Designing a minibinder against a Desulfobulbaceae DUF4911 protein

The site on this DUF4911 domain-containing protein from Desulfobulbaceae posed a mixed chemical problem. It offered a strand edge with backbone groups available for hydrogen bonding, beside a helical surface where leucines lay among lysines and glutamates. A 73-residue minibinder had to pair with the one and cover the other without burying charges unpartnered. All structures and binding effects described here were computed, and none was measured.

Target sequence: MKPNLNTLDQLFLRISEEKFHYLKSILEGYDNFGVLTSCPEKHGVVVLRFSPGLKKEILELLGSLSEVLKKH

Starting binder: QNFIPIMPQPKGGKSPYEQYKPGQSVEEFAREWYKRVMKMYDEVGLLKKYSKKKKKEMFDAILEMAKEIKAQQ

The two are predicted to dock like this:
């Protein structure tokens, strides 16, 4: 696996601002699952970078967390 | 099930928030975004699992975010 930012897929997500560290902690609990950073230009927008081979798993995880993560 | 807005990274490295074309309506932008999301889900085999109701919820969430992006321009 090549954890190079130029070879990673990226998704931009709109989530509740208070849930950034919650989502980050979940992702860090999965070994090498992804890297979460905030988008400095947009409040409540985060960037998730991950290996292309994990896209299905990433989308499934985000779906399972959507109610917790959504902005009310 | 609710859907958080997901914006796939466009090729060429541009921010999704810079993807409005000159003169493009919110609806046109949302439809293009929705097609890309559906293609992404289809490519990984997840689209078959979603009902028409869920797909409509996904479009509505995308449309709402598209309106927010336009308002911030």
């Amino acid at each position: 696996m090549k954890p190079n930012l130029n070879t990673l897929d990226q998704l931009f997500l709109r989530i509740s601002e208070e849930k950034f560290h919650y989502l980050k902690s979940i992702l860090e609990g999965y070994d090498n699952f992804g890297v979460l950073t905030s988008c400095p230009e947009k409040h409540g927008v985060v960037v998730l970078r991950f290996s292309p081979g994990l896209k299905k798993e990433i989308l499934e995880l985000l779906g399972s967390l959507s109610e917790v993560l959504k902005k009310h | 099930q609710n859907f958080i807005p997901i914006m796939p990274q466009p090729k060429g490295g541009k921010s999704p928030y810079e993807q409005y074309k000159p003169g493009q309506s919110v609806e046109e932008f949302a439809r293009e975004w929705y097609k890309r999301v559906m293609k992404m889900y289809d490519e990984v085999g997840l689209l078959k699992k979603y009902s028409k109701k869920k797909k409509k919820e996904m479009f509505d969430a995308i449309l709402e975010m598209a309106k927010e992006i336009k308002a911030q321009q």

Each step mutated the parent sequence, meaning the best binder up to that point, and was judged against it.

The first step was I4E+E68Q. Binder I4, in the N-terminal loop, had rested against target S66, L69 and K70, while E68, in the second helix, had formed a salt bridge with target R14. The variant's predicted grip loosened. The pose shifted, E4 paired with target K19, and Q68 hardly reached R14. Two backbone hydrogen bonds to the target also went, so the new salt bridge probably came at too high a price.

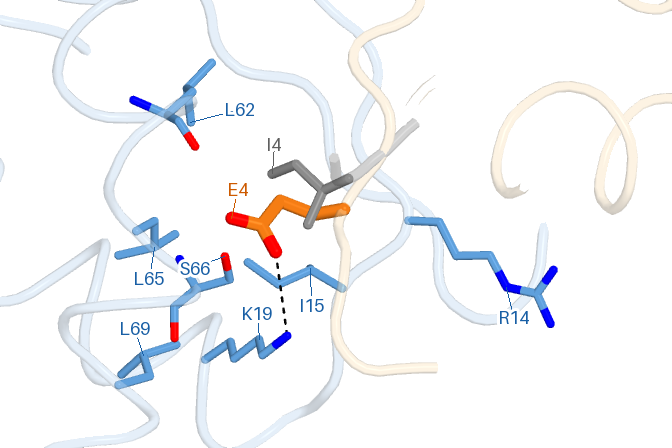
I4E near target R14, K19, S66 and L69, with the old side chain gray, the new one orange and target residues blue. These views use one predicted model apiece and draw its polar contacts as dashes; a bond that most other predictions lack is treated as absent in the text.

I4K+L46W changed the same isoleucine along with binder L46, a loop residue lying against target K56, L59 and E60. Predicted affinity decreased sharply. No reliable pose emerged, so there were no contacts to interpret, though either a charge at a nonpolar contact or an oversized ring could have been responsible.

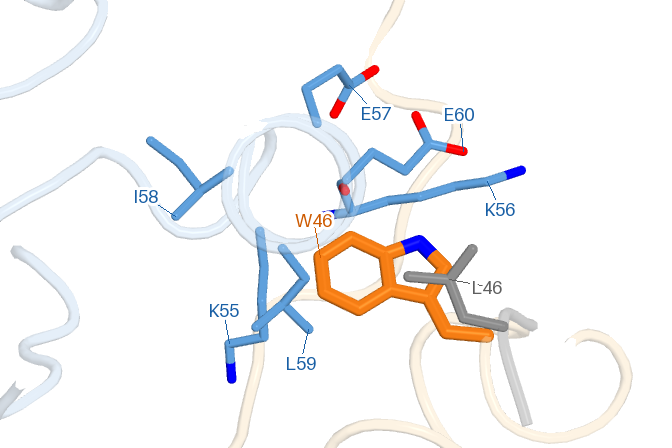
L46W near target K56, L59 and E60, with the variant laid onto the earlier design's pose.

Next came N2K+I6M. Binder N2 had made a backbone hydrogen bond with target S66, and I6, in the binder's strand, had leaned on target L11 and L13. Together, the mutations appeared to disfavor binding in the model. K2 only grazed S66, and M6 reached toward target L59 and L62 instead. Branched isoleucine may suit strand pairing better than flexible methionine, but the two effects were not separated.

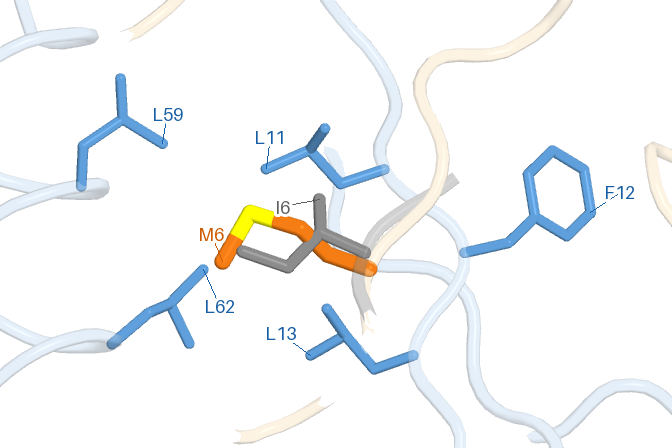
I6M among target L11, L13, L59 and L62.

In P5I+V44I, binder P5 had both lain against target R14 and hydrogen-bonded to its backbone, and V44, in the first helix, had touched target K55 and K56. The modelled grip loosened. I5 kept only the backbone bond, I44 traded K55 for target L59, and the pose shifted. Either substitution could have disturbed the fit.

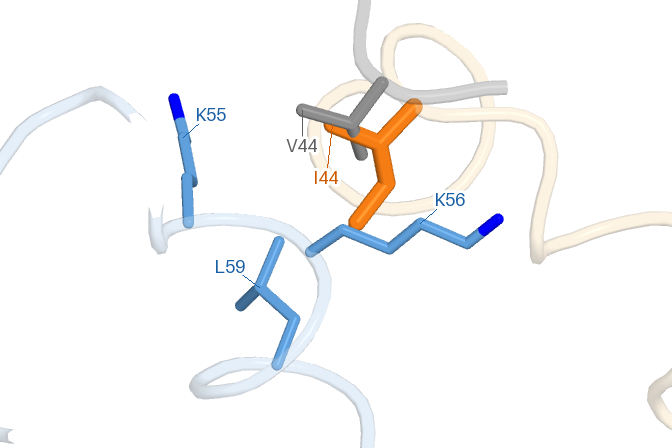
V44I beside target K55, K56 and L59.

M7L altered a binder strand residue that had paired through its backbone with target F12. Computed affinity decreased. L7 retained that bond and added contact with target F12 and V45, but binder P5 came away from target R14 and binder M40 from target L59. The local gain apparently cost packing elsewhere.

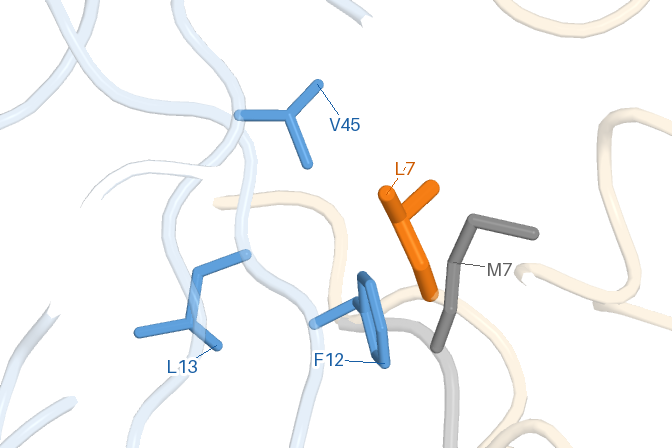
M7L beside target F12, L13 and V45.

I4S+M40I replaced binder I4, on its S66, L69 and K70 patch of the target, and M40, which had reached from the first helix to target L11, K55 and L59. The pair was predicted to disfavor binding strongly. The complex could not be modelled with confidence. Both replacements were shorter, and plausibly left nonpolar surface uncovered.

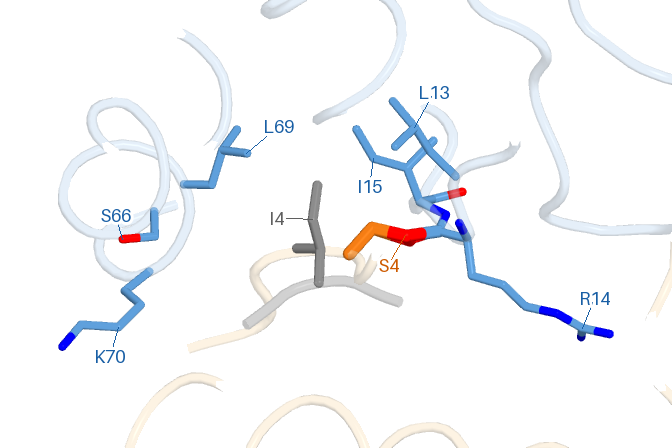
I4S near target S66, L69 and K70.

I62T+M65F changed the binder's second helix, where I62 had made no lasting target contact and M65 had lain against target R14. The predicted grip tightened, and this became the parent sequence. F65 touched both target R14 and V45, and binder P10 and S15 settled against target F12, although binder N2 lost its hydrogen bond. An aromatic ring suits the flat guanidinium of arginine as well as a valine, making F65 the likelier contributor, but T62, which stayed off the target, was never tested separately.

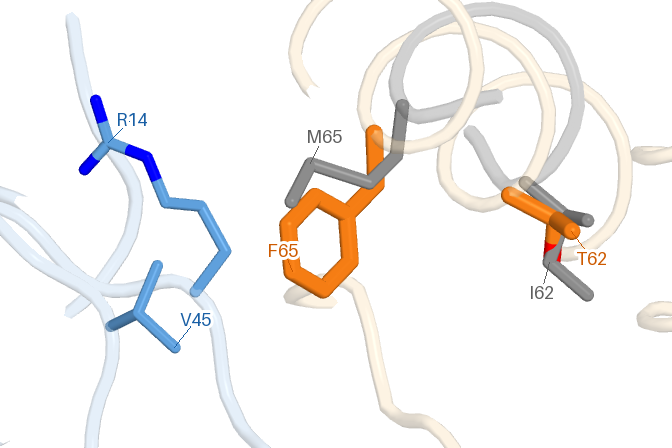
M65F and I62T, with target R14 and V45.

K54Q changed another residue of that helix with no persistent target contact. The variant's predicted affinity increased, and the mutation was carried forward. Q54 also stayed clear of the target, while binder E68 gained packing against target R14. The contacts hardly explained the gain, though removing a positive charge may have helped at a site rich in lysine.

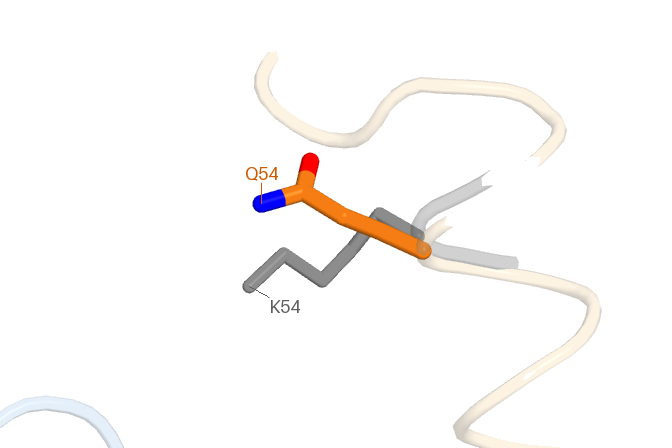
K54Q, with no target residue close enough to be drawn.

I4V+Q72L trimmed the binder isoleucine that met target S66, L69 and K70, and replaced Q72, which had hydrogen-bonded to target K42. Jointly, they appeared to disfavor binding in the prediction. V4 no longer reached K70, and L72 made no stable contact. Each gave something up, as might be expected from a shorter side chain and from one unable to hydrogen-bond.

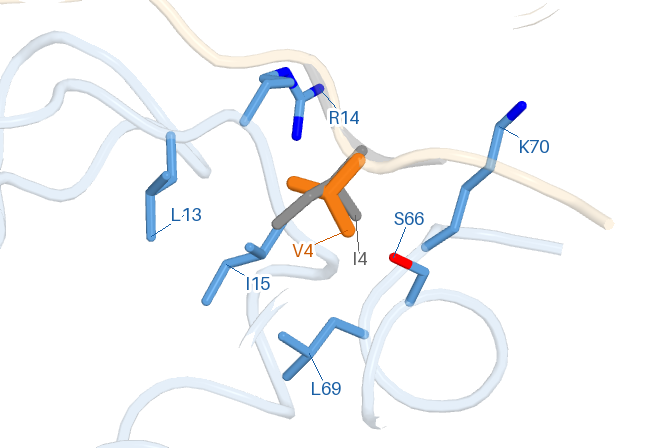
I4V near target S66, L69 and K70.

P5F+F65Y replaced two binder residues that had rested on target R14, with F65 also covering target V45. The computed grip loosened greatly. Both new rings touched R14, but Y65 lost V45, and binder Q9 lost its backbone bond to target Q10. The added hydroxyl may have fitted poorly near valine, or the loss of proline may have unsettled the strand.

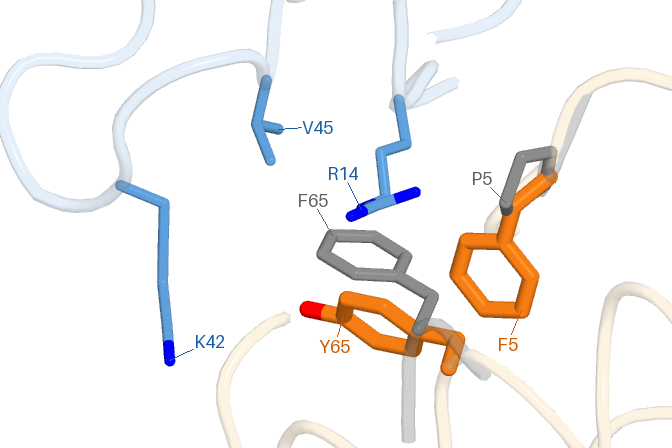
P5F and F65Y, with target R14, K42 and V45.

F65A+E68H removed the binder ring covering target R14 and V45, together with the glutamate that had packed and paired with R14. Predicted affinity fell steeply. A65 touched only R14, H68 made no lasting contact, and the pose shifted. Alanine offers little surface and histidine no negative charge, so the arginine had probably lost much of its support.

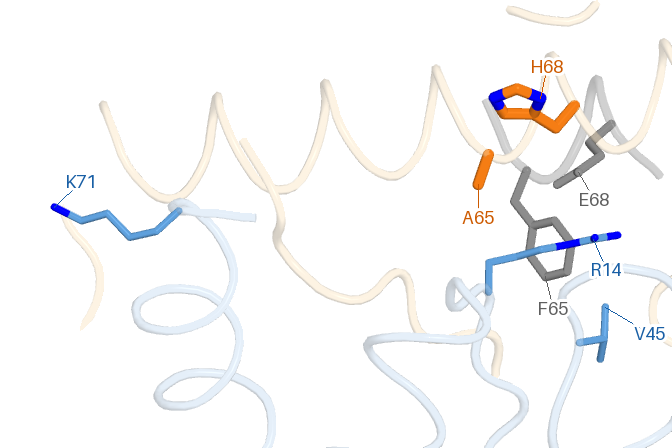
F65A and E68H, with target R14, V45 and K71.

I4K+Y41T changed binder I4, still against target S66, L69 and K70, and Y41, a first-helix residue lying on target L59. The combination was predicted to disfavor binding. The binder adopted a different pose, with K4 off the target and T41 merely brushing target L11, F12 and L13. Losing two nonpolar contacts at once may have left the original arrangement too poorly anchored.

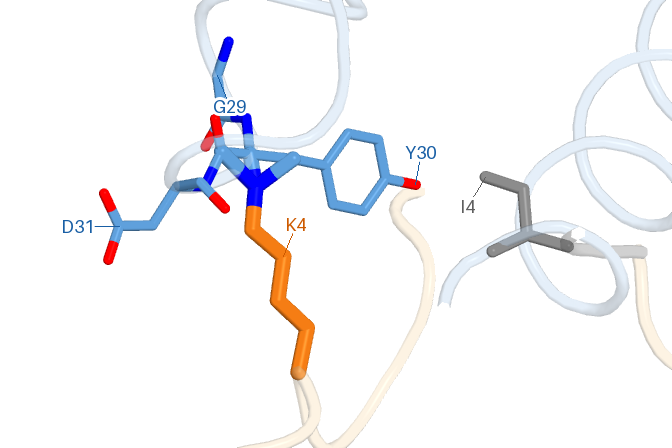
I4K near target G29, Y30 and D31, with the old binder laid onto the new pose.

E32I+K67E altered one position in each binder helix, neither in sustained contact with the target. The modelled grip tightened, and the variant became the parent sequence. Neither new residue engaged the target, but binder N2 regained its bond to target S66, and binder Q9 added a hydrogen bond to target Q10 and contact with target F12, which binder P10 left. The effect was presumably indirect, and could not be assigned to either mutation.

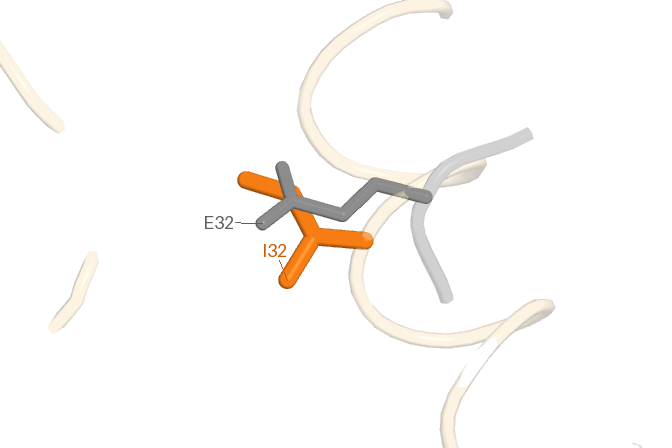
E32I, with no target residue close enough to be drawn.

P8I replaced a proline in the binder's strand that had only skimmed target Q10 and L11. Computed affinity decreased markedly. I8 did pack against L11, but the pose shifted, binder N2 and I4 lost target S66, and binder F3 moved onto target I15, K19 and L23. The proline probably mattered more for the backbone shape it imposed than for what it touched.

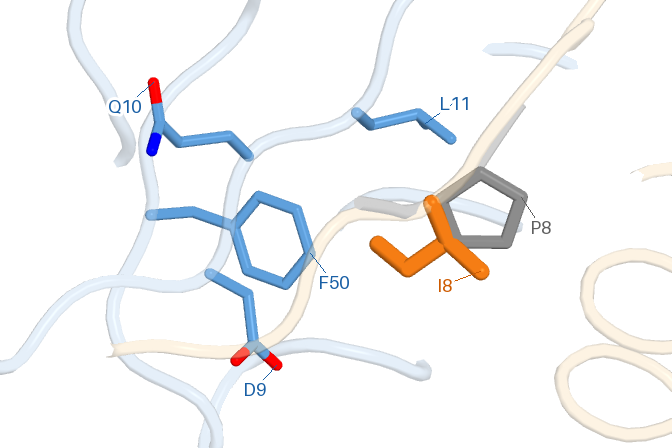
P8I near target D9, Q10, L11 and F50.

Y17F removed the hydroxyl from a binder loop residue nestled against target F12, K42 and V45. Taken on its own, it appeared to disfavor binding in the model. F17 kept all those neighbors, while binder N2 lost a hydrogen bond to target K70. The local contacts did not account for the decline, though a polar tip may be useful near a lysine.

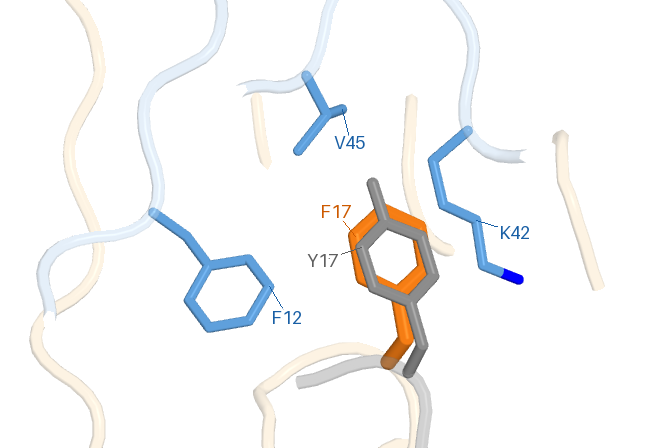
Y17F against target F12, K42 and V45.

P5L changed only the binder proline that had packed on target R14 and bonded to its backbone. The predicted grip loosened substantially. L5 kept the bond but not the packing, and both the bond from binder N2 to target S66 and a salt bridge from binder K11 to target D9 disappeared. Since phenylalanine here had kept the packing and still belonged to a much poorer variant, proline's rigidity seemed the more consistent explanation.

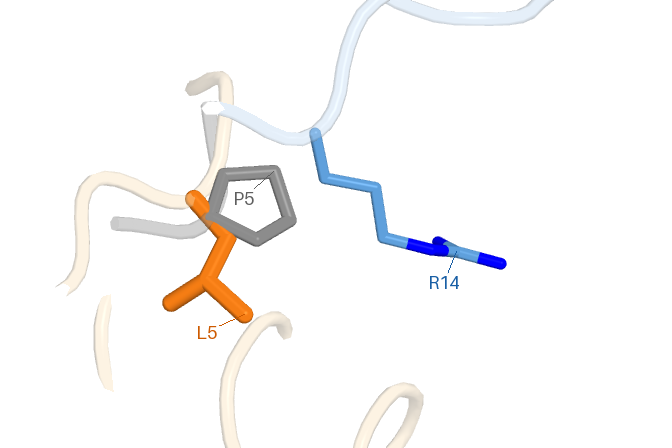
P5L beside target R14.

P8F put an aromatic ring in place of the binder proline that had lightly touched target Q10 and L11. Expected affinity dropped sharply. F8 reached target D9, L11 and K55, yet the pose shifted and binder N2 and I4 again left target S66. The resemblance to P8I suggested that extra contact here could not compensate for a displaced N-terminal segment.

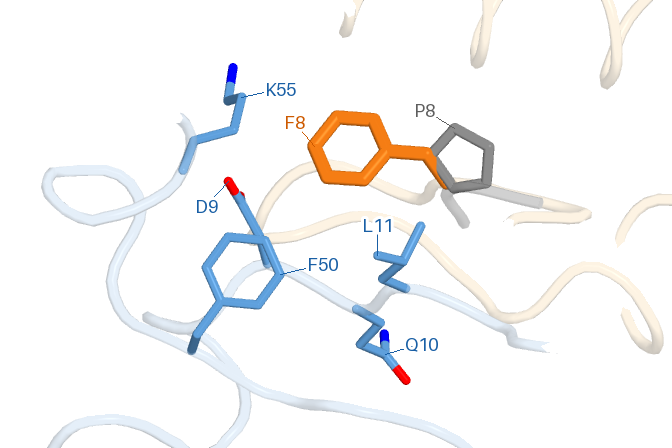
P8F near target D9, L11, F50 and K55.

Y17F+M40A changed the binder tyrosine on target F12, K42 and V45, and the methionine spanning target L11, K55 and L59. The pair was predicted to disfavor binding. F17 lost F12, A40 scarcely reached K55 and L59, and binder L46 slipped off L59. Alanine likely left a gap, but Y17F had been unfavorable alone, so the cost of M40A remained uncertain.

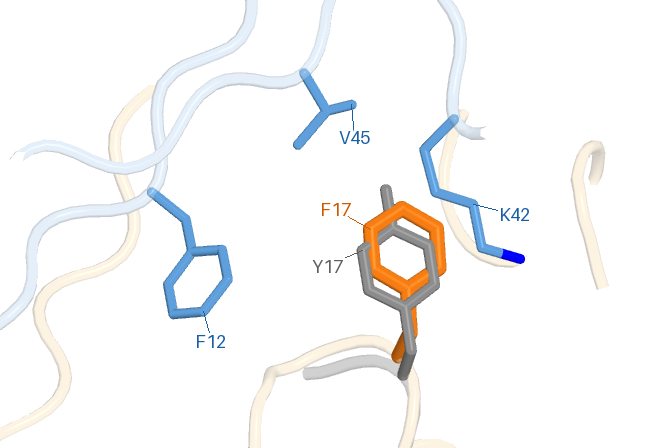
Y17F with target F12, K42 and V45.

The best design overall carried E32I+K54Q+I62T+M65F+K67E. It was predicted to bind far better than the starting binder, with a confidently modelled interface.

Final binder: QNFIPIMPQPKGGKSPYEQYKPGQSVEEFARIWYKRVMKMYDEVGLLKKYSKKQKKEMFDATLEFAEEIKAQQ

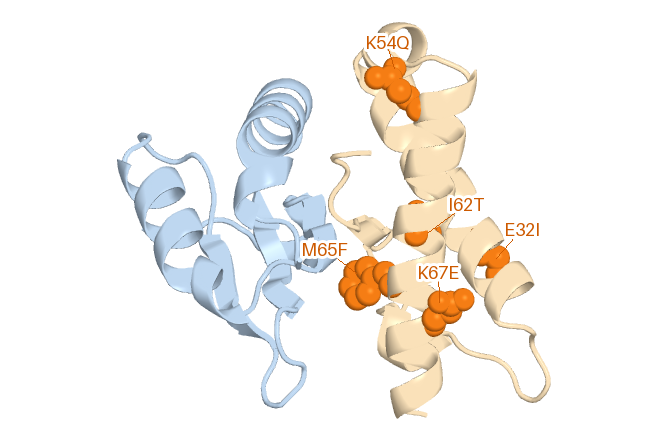
The whole final complex, with the target pale blue, the binder pale orange and the side chains that differ from the start as orange spheres.

The predictions favored a binder whose P5, M7 and Q9 paired through the backbone with target R14, F12 and Q10. Single mutations supported keeping proline at binder positions 5 and 8, methionine at 7 and tyrosine at 17. Around target R14 and V45, the preferred arrangement was phenylalanine at binder position 65 with glutamate at 68 to meet the arginine's charge. Binder I4 and I6 supplied branched nonpolar side chains for target L69 and for L11 and L13, while binder M40, Y41, V44 and L46 covered the helix around target L59, though the evidence for these residues and for positions 65 and 68 came from paired mutations.

The predictions argued against replacing the prolines with bulky hydrophobes, against charged or smaller residues at binder position 4 in the pairs tried, and against adding local contacts at the expense of the pose. They favored keeping that framework intact and exploring binder helix positions away from the target, where most of the retained mutations lay.